Researcher: The binder covers a surface of 8-oxo-dGTP diphosphatase made of loops, histidine-bearing strands and an acidic patch. It is a helical minibinder of 63 residues.

The target is: MPLVVAAAILDDLEQPTRLLAARRSAPKTLAGAWEFPGGKVEPGEQPSAALVRELREELGVTVELGRIVPGPDGERAEDSGVDSDDVGTGSDLTLMTWPIHQGHRMLVWLAVVSEGVPLPLEDHDELRWLDVGDWRSVPWLAADLPIVGALERFLGLPRVP

The starting binder is: PPVLNADEKEALLRALIRILVATPEGEQRRVGEVIDAVLIMYFSKPERRAAARRLDEGLEANQ

Folding the sequences together gives this model.
């Protein structure tokens, strides 16, 4: 199963008030759409290591990873967190991941910037800190939009119409 | 997924461009998301950047 990793980058893991979103710059068909930054897990690479690498390349930052945001099948699981360096068995993987196009699955971590200031270095032309209540104020990619709602629930944040 | 050699990657990219160019404008964002997923599966990051330029060129030439 092809695996992609992404970060819900927050200003604070304990009392988040802002989420960092990234606007795609290319190709033209995706330009202007917003996403959680991340990328492909390469052969032999741990998923958490792939995410740290991707964020350094794309945003120029080092992040500290928090908990994994469970996928739609695992949202109510009491212990949705796993070792940030690895993902468990096949059934655990399904519960912890989000379906995206072409049979890909995406792991989404909570994260905070531990070093650097985010800049749109690769694949993006704008970054934006979105205040709680405004997380849907940008046009998210179709695969990413449901994750915004689940993130609000996972963090215990008020739902906003 | 299988590893593709250079000729296979080129054939795949040409097919993806043809599909995108044939897609009505109102559907191109959705089809573009699928194409992006296919490129992630088989192409390295630098190759995907080059592919993005080719996709854009294909659309320009036909629109």

Modeller: Binder helix 2 lies across the target's R24, L30 and H101 to H104, while helix 3 meets its P27, K28 and the acidic patch. All structures and outcomes here are computed, with no experiment behind them. Each design is compared with the template, meaning the best so far.

Researcher: What does A37→Y do to affinity for the target?

Modeller: It leaves predicted affinity about the same. Alanine touches target H101 and Q102, with a backbone hydrogen bond to H104. Tyrosine reaches I100 and A143 instead, and neighbouring binder residues lose contacts with H101 and Q102. The trade looks even, and the template keeps alanine.

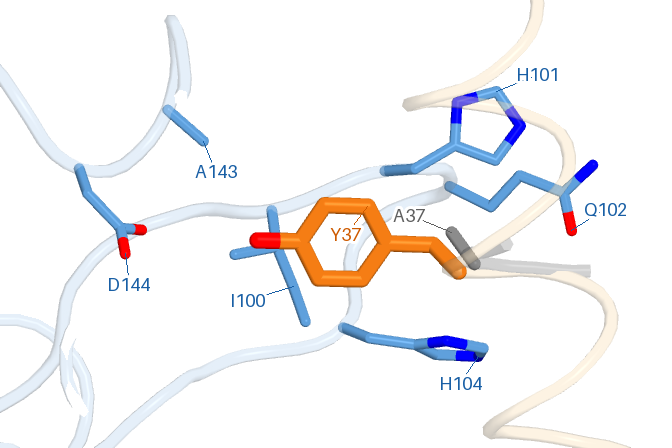
A37→Y, with the old side chain gray, the new one orange, and target residues including I100, H101 and A143 blue. These views use one predicted model apiece and draw its polar contacts as dashes; some don't hold up in repeat predictions, and the text doesn't count them.

Researcher: Does R29→F/Y42→F disrupt association with the target?

Modeller: Yes, modelled association suffers. F29 lies against target L30, A33 and L141 but cannot replace arginine's hydrogen bonds to the T29 and A31 backbone. Either ring at binder position 42 only grazes target K40, so I suspect the lost bonds, though the edits aren't separated.

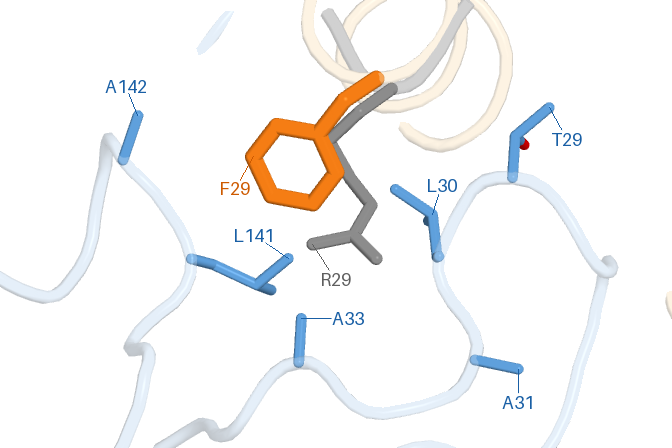
R29→F beside target T29, L30, A31 and L141.

Researcher: Does E33→D strengthen binding?

Modeller: No, predicted binding gets far weaker. Glutamate touches target L30 and L141 and hydrogen-bonds to H101 and the A142 backbone. With aspartate, the binder cannot be placed reliably. The charge is unchanged, so shorter reach may be the trouble.

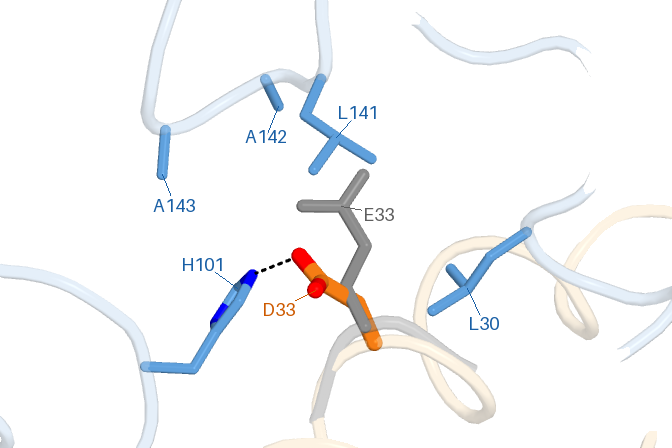
E33→D near target L30, H101 and A142.

Researcher: What's the verdict on E33→L/E60→G?

Modeller: Neutral, with computed binding about unchanged, so neither edit is kept. Leucine gives up glutamate's hydrogen bonds but rests against target L30 and H101. Glycine loses the salt bridge to target K28, and bridges to R24 and E58 also go. Nonpolar packing and a new backbone hydrogen bond from binder F43 to target K40 may compensate.

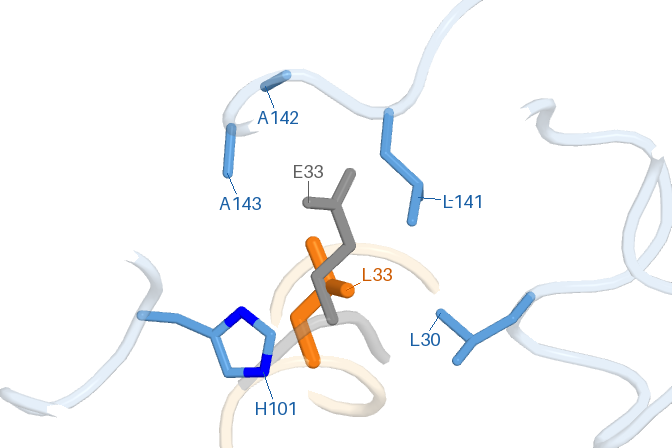
E33→L near target L30, H101 and L141.

Researcher: Does the D36→N design bind more tightly than the template?

Modeller: No, it is predicted to bind far less tightly. Aspartate forms a salt bridge with target R24 and touches L30. Asparagine is similar in size but neutral, and no trustworthy arrangement emerges, suggesting that the charge matters.

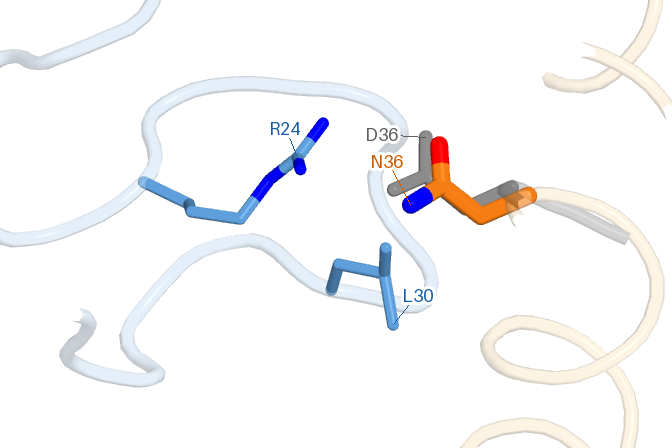
D36→N with target R24 and L30.

Researcher: How would you characterise the impact of E33→K on the bound state?

Modeller: The modelled bound state is greatly destabilised, leaving the binder's position uncertain. Lysine reverses the charge and cannot accept hydrogen bonds as glutamate can, which plausibly suits the site by target H101 and A142 poorly.

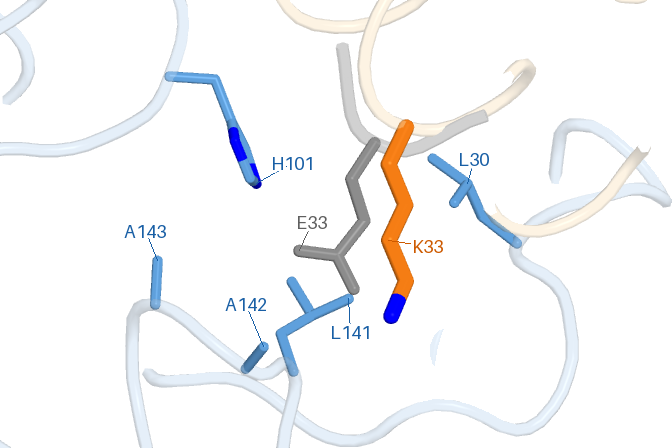
E33→K near target H101, L141 and A142.

Researcher: What does V34→Q do to affinity?

Modeller: Expected affinity hardly moves. Valine sits against target H101 and Q102, and glutamine hydrogen-bonds to both. Those bonds may only repay the cost of taking polar groups out of water. Valine stays.

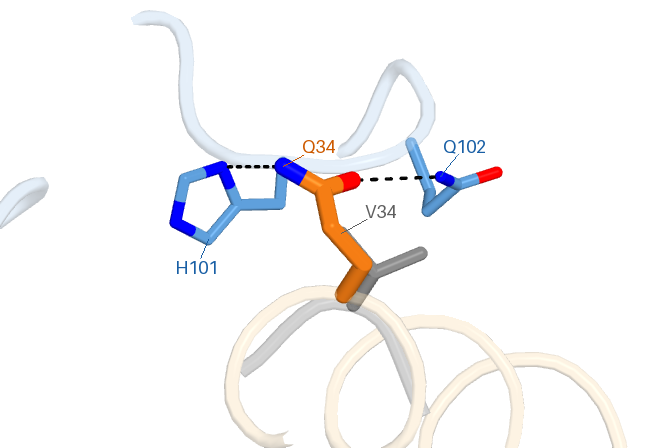
V34→Q beside target H101 and Q102.

Researcher: Does D36→L/F43→Y disrupt association?

Modeller: Yes, predicted association is weakened. Leucine keeps contact with target L30 but loses the R24 salt bridge, and the binder's links to the A142 backbone and E58 also disappear. Binder residue 43 only brushes target K40 either way. The missing acid is the likelier cause, though this pair cannot prove it.

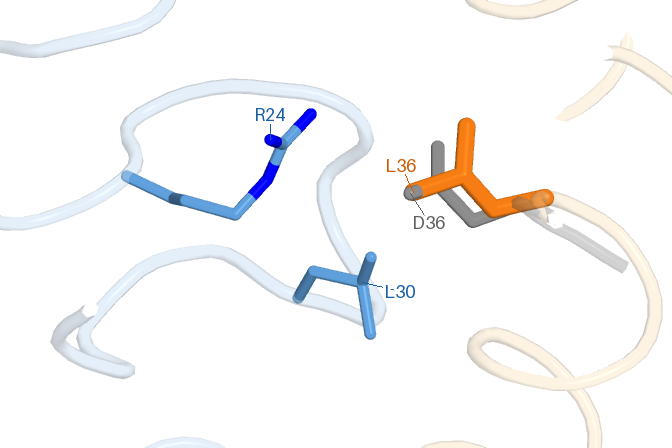
D36→L with target R24 and L30.

Researcher: Does D36→E strengthen binding?

Modeller: Yes, it strengthens predicted binding, and E36 enters the template. Like aspartate, it pairs with target R24 and touches L30, although binder E33 loses its bond to the target's A142 backbone. No new contact explains the gain; perhaps the longer side chain meets the arginine more comfortably.

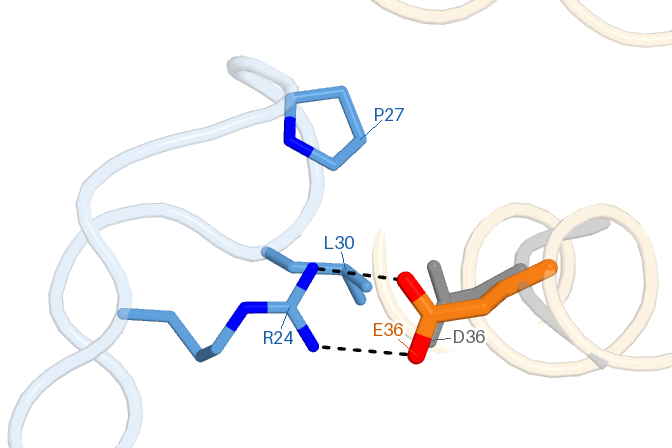
D36→E with target R24, P27 and L30.

Researcher: What's the verdict on M41→Y?

Modeller: Unfavourable, with weaker computed binding. Tyrosine retains methionine's contact with target H104 and adds P2, but binder I40 loses its own contact with H104. A rigid ring may disturb packing that flexible methionine allows.

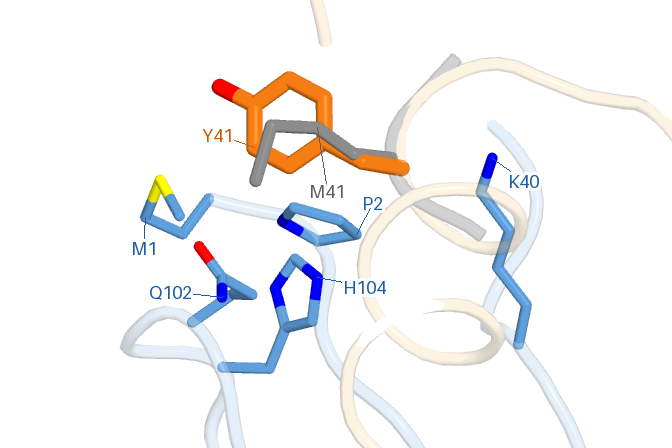
M41→Y near target P2, K40 and H104.

Researcher: With E36 in place, does an A37→Y design bind more tightly than the template?

Modeller: Yes, more tightly in the prediction, and Y37 is carried forward. Alanine's backbone bond to target H104 goes, but tyrosine now lies against I100, H101, Q102 and H104 together. Binder M41 gains contact with Q102, and binder E33 swaps its H101 hydrogen bond for one to the A142 backbone. The same edit is neutral alongside D36, so its value apparently depends on its neighbour.

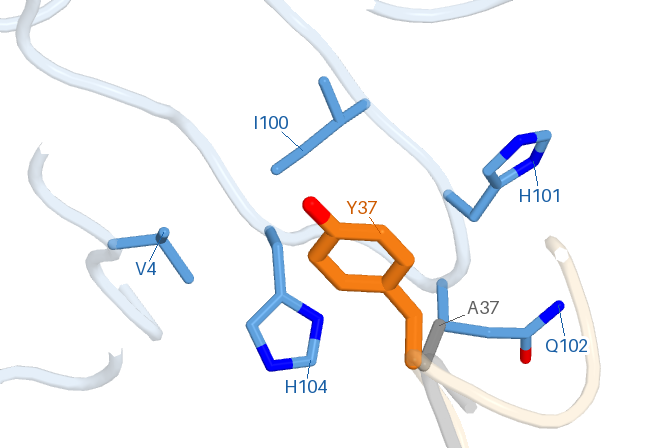
A37→Y among target I100, H101, Q102 and H104.

Researcher: How does R29→L affect the bound state?

Modeller: The modelled bound state is destabilised. Leucine still touches target L30 but loses the hydrogen bonds to the T29 and A31 backbone. As with phenylalanine, nonpolar contact seems a poor substitute for arginine's hold on this loop.

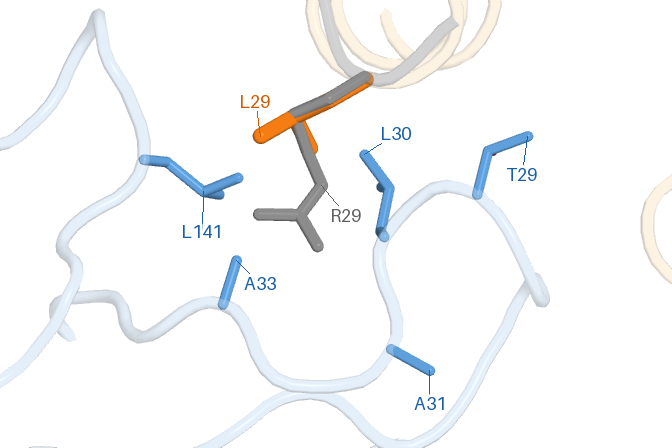
R29→L beside target T29, L30 and A31.

Researcher: What does I40→D do to affinity?

Modeller: It sharply reduces predicted affinity, and no dependable complex results. Binder I40 nestles against target K40 and H104, with a backbone hydrogen bond to that lysine. An acid might look attractive near lysine, but this spot appears to need nonpolar bulk.

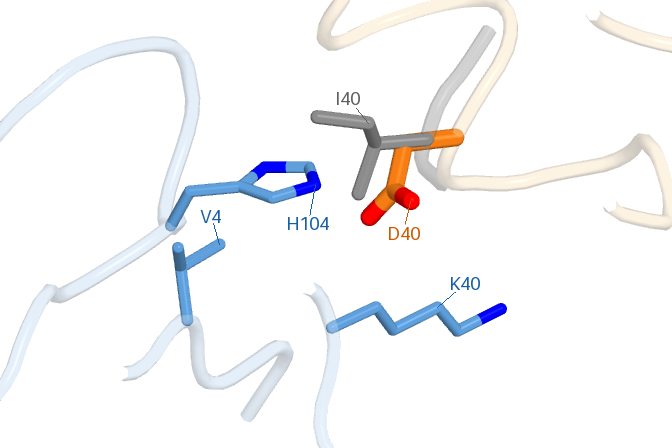
I40→D near target V4, K40 and H104.

Researcher: Does E33→L/A52→D disrupt association?

Modeller: No, computed association is promoted, and both edits join the template. Leucine drops glutamate's hydrogen bonds to the target's A142 and A143 backbone and settles against L30 and H101. Aspartate touches target P27, as alanine does. Leucine may be easier to bury than a charged group, but neither edit can take the credit alone.

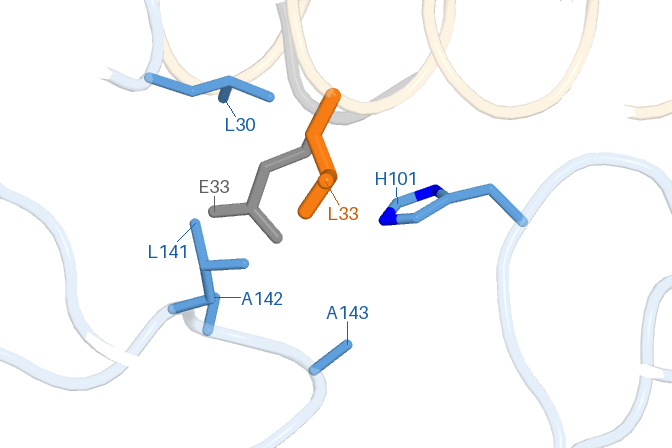
E33→L with target L30, H101, A142 and A143.

Researcher: Does D56→Y strengthen binding?

Modeller: No, binding is expected to be much weaker. Aspartate fits against target P27 and K28 and hydrogen-bonds to the K28 backbone. The tyrosine design has no reliable placement, possibly because the ring crowds the loop and forfeits that bond.

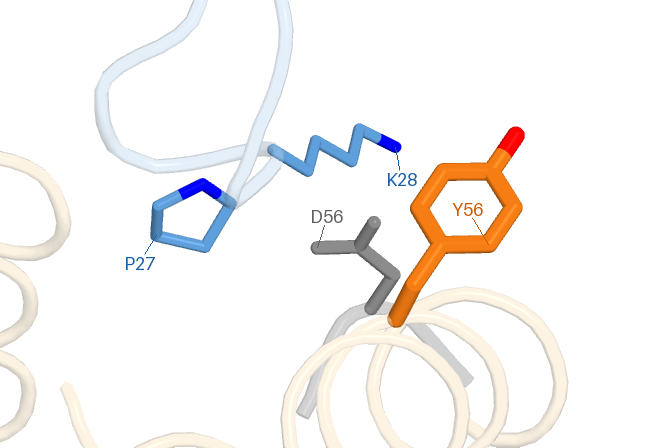
D56→Y beside target P27 and K28.

Researcher: What's the verdict on E36→A?

Modeller: Strongly unfavourable, with far weaker predicted binding and no convincing bound arrangement. Alanine cannot form glutamate's salt bridge to target R24. Any relief from removing a negative charge near target E35 seems too small to make up for that.

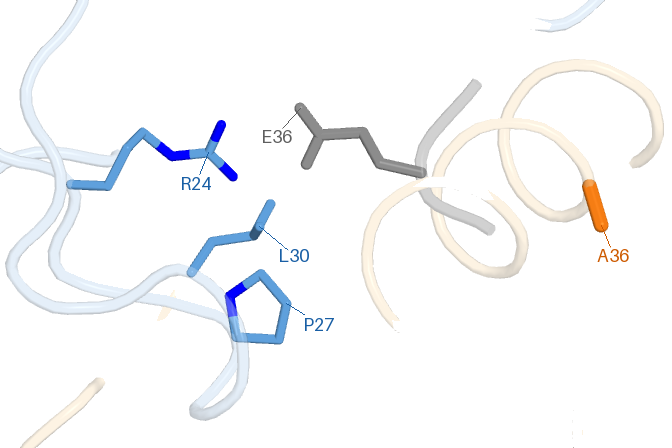
E36→A laid onto the template's pose, with target R24, P27 and L30.

Researcher: Does the P46→A design bind more tightly than the template?

Modeller: No, it is modelled as binding about as tightly. Neither residue makes a lasting target contact from this spot in binder helix 3, which fits the result. Proline stays.

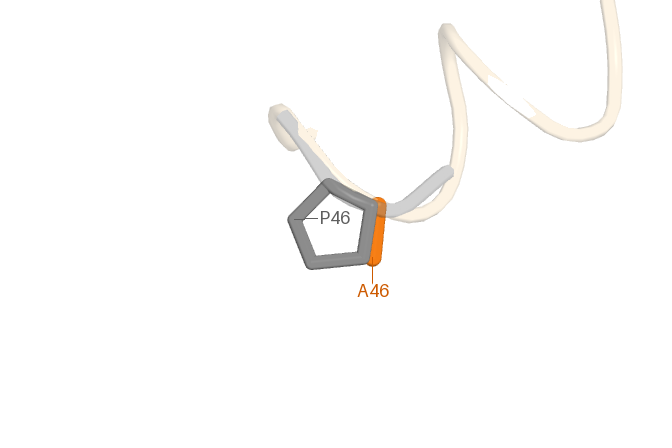
P46→A, with no target residue near enough to draw.

Researcher: How would you characterise the impact of L33→E/M41→E on the bound state?

Modeller: The predicted bound state is severely destabilised, and its geometry is uncertain. The template has leucine against target L30 and H101, and methionine against Q102 and H104. Earlier templates tolerate E33, so suspicion falls on E41 or the combined negative charge, though neither is isolated here.

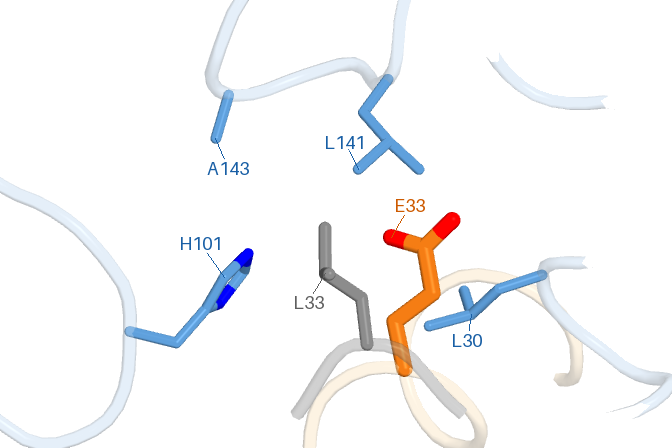
L33→E laid onto the template's pose, with target L30, H101 and L141.

Researcher: Which design is best overall?

Modeller: The one carrying E33→L/D36→E/A37→Y/A52→D. It is predicted to bind far better than the start, with a confidently modelled interface.

Its sequence is: PPVLNADEKEALLRALIRILVATPEGEQRRVGLVIEYVLIMYFSKPERRAADRRLDEGLEANQ

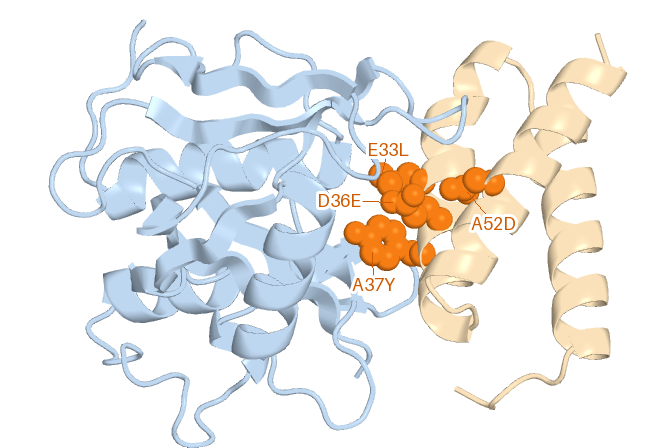
The whole final complex, with the target pale blue, the binder pale orange, and side chains that differ from the start as orange spheres.

Researcher: So what does this target want from a binder?

Modeller: On helix 2, the predictions favor an acid at position 36, preferably glutamate, to meet target R24, and arginine at 29 to bond with the target's loop backbone. Alongside E36, they favor tyrosine at 37, with nonpolar I40 and flexible M41, around target H104. Binder position 33 accepts leucine or glutamate, but fares badly with aspartate or lysine.

On helix 3, they favor aspartate over tyrosine at 56, against target P27 and K28. Binder K45 and R49 form salt bridges with the acidic patch, though no edit tests them.

The predictions argue against removing the charge at binder position 36, making 29 hydrophobic, putting tyrosine at 41, or placing an acid at 40 and possibly 41. They also suggest that a neutral edit can be worth retrying once a neighbour changes.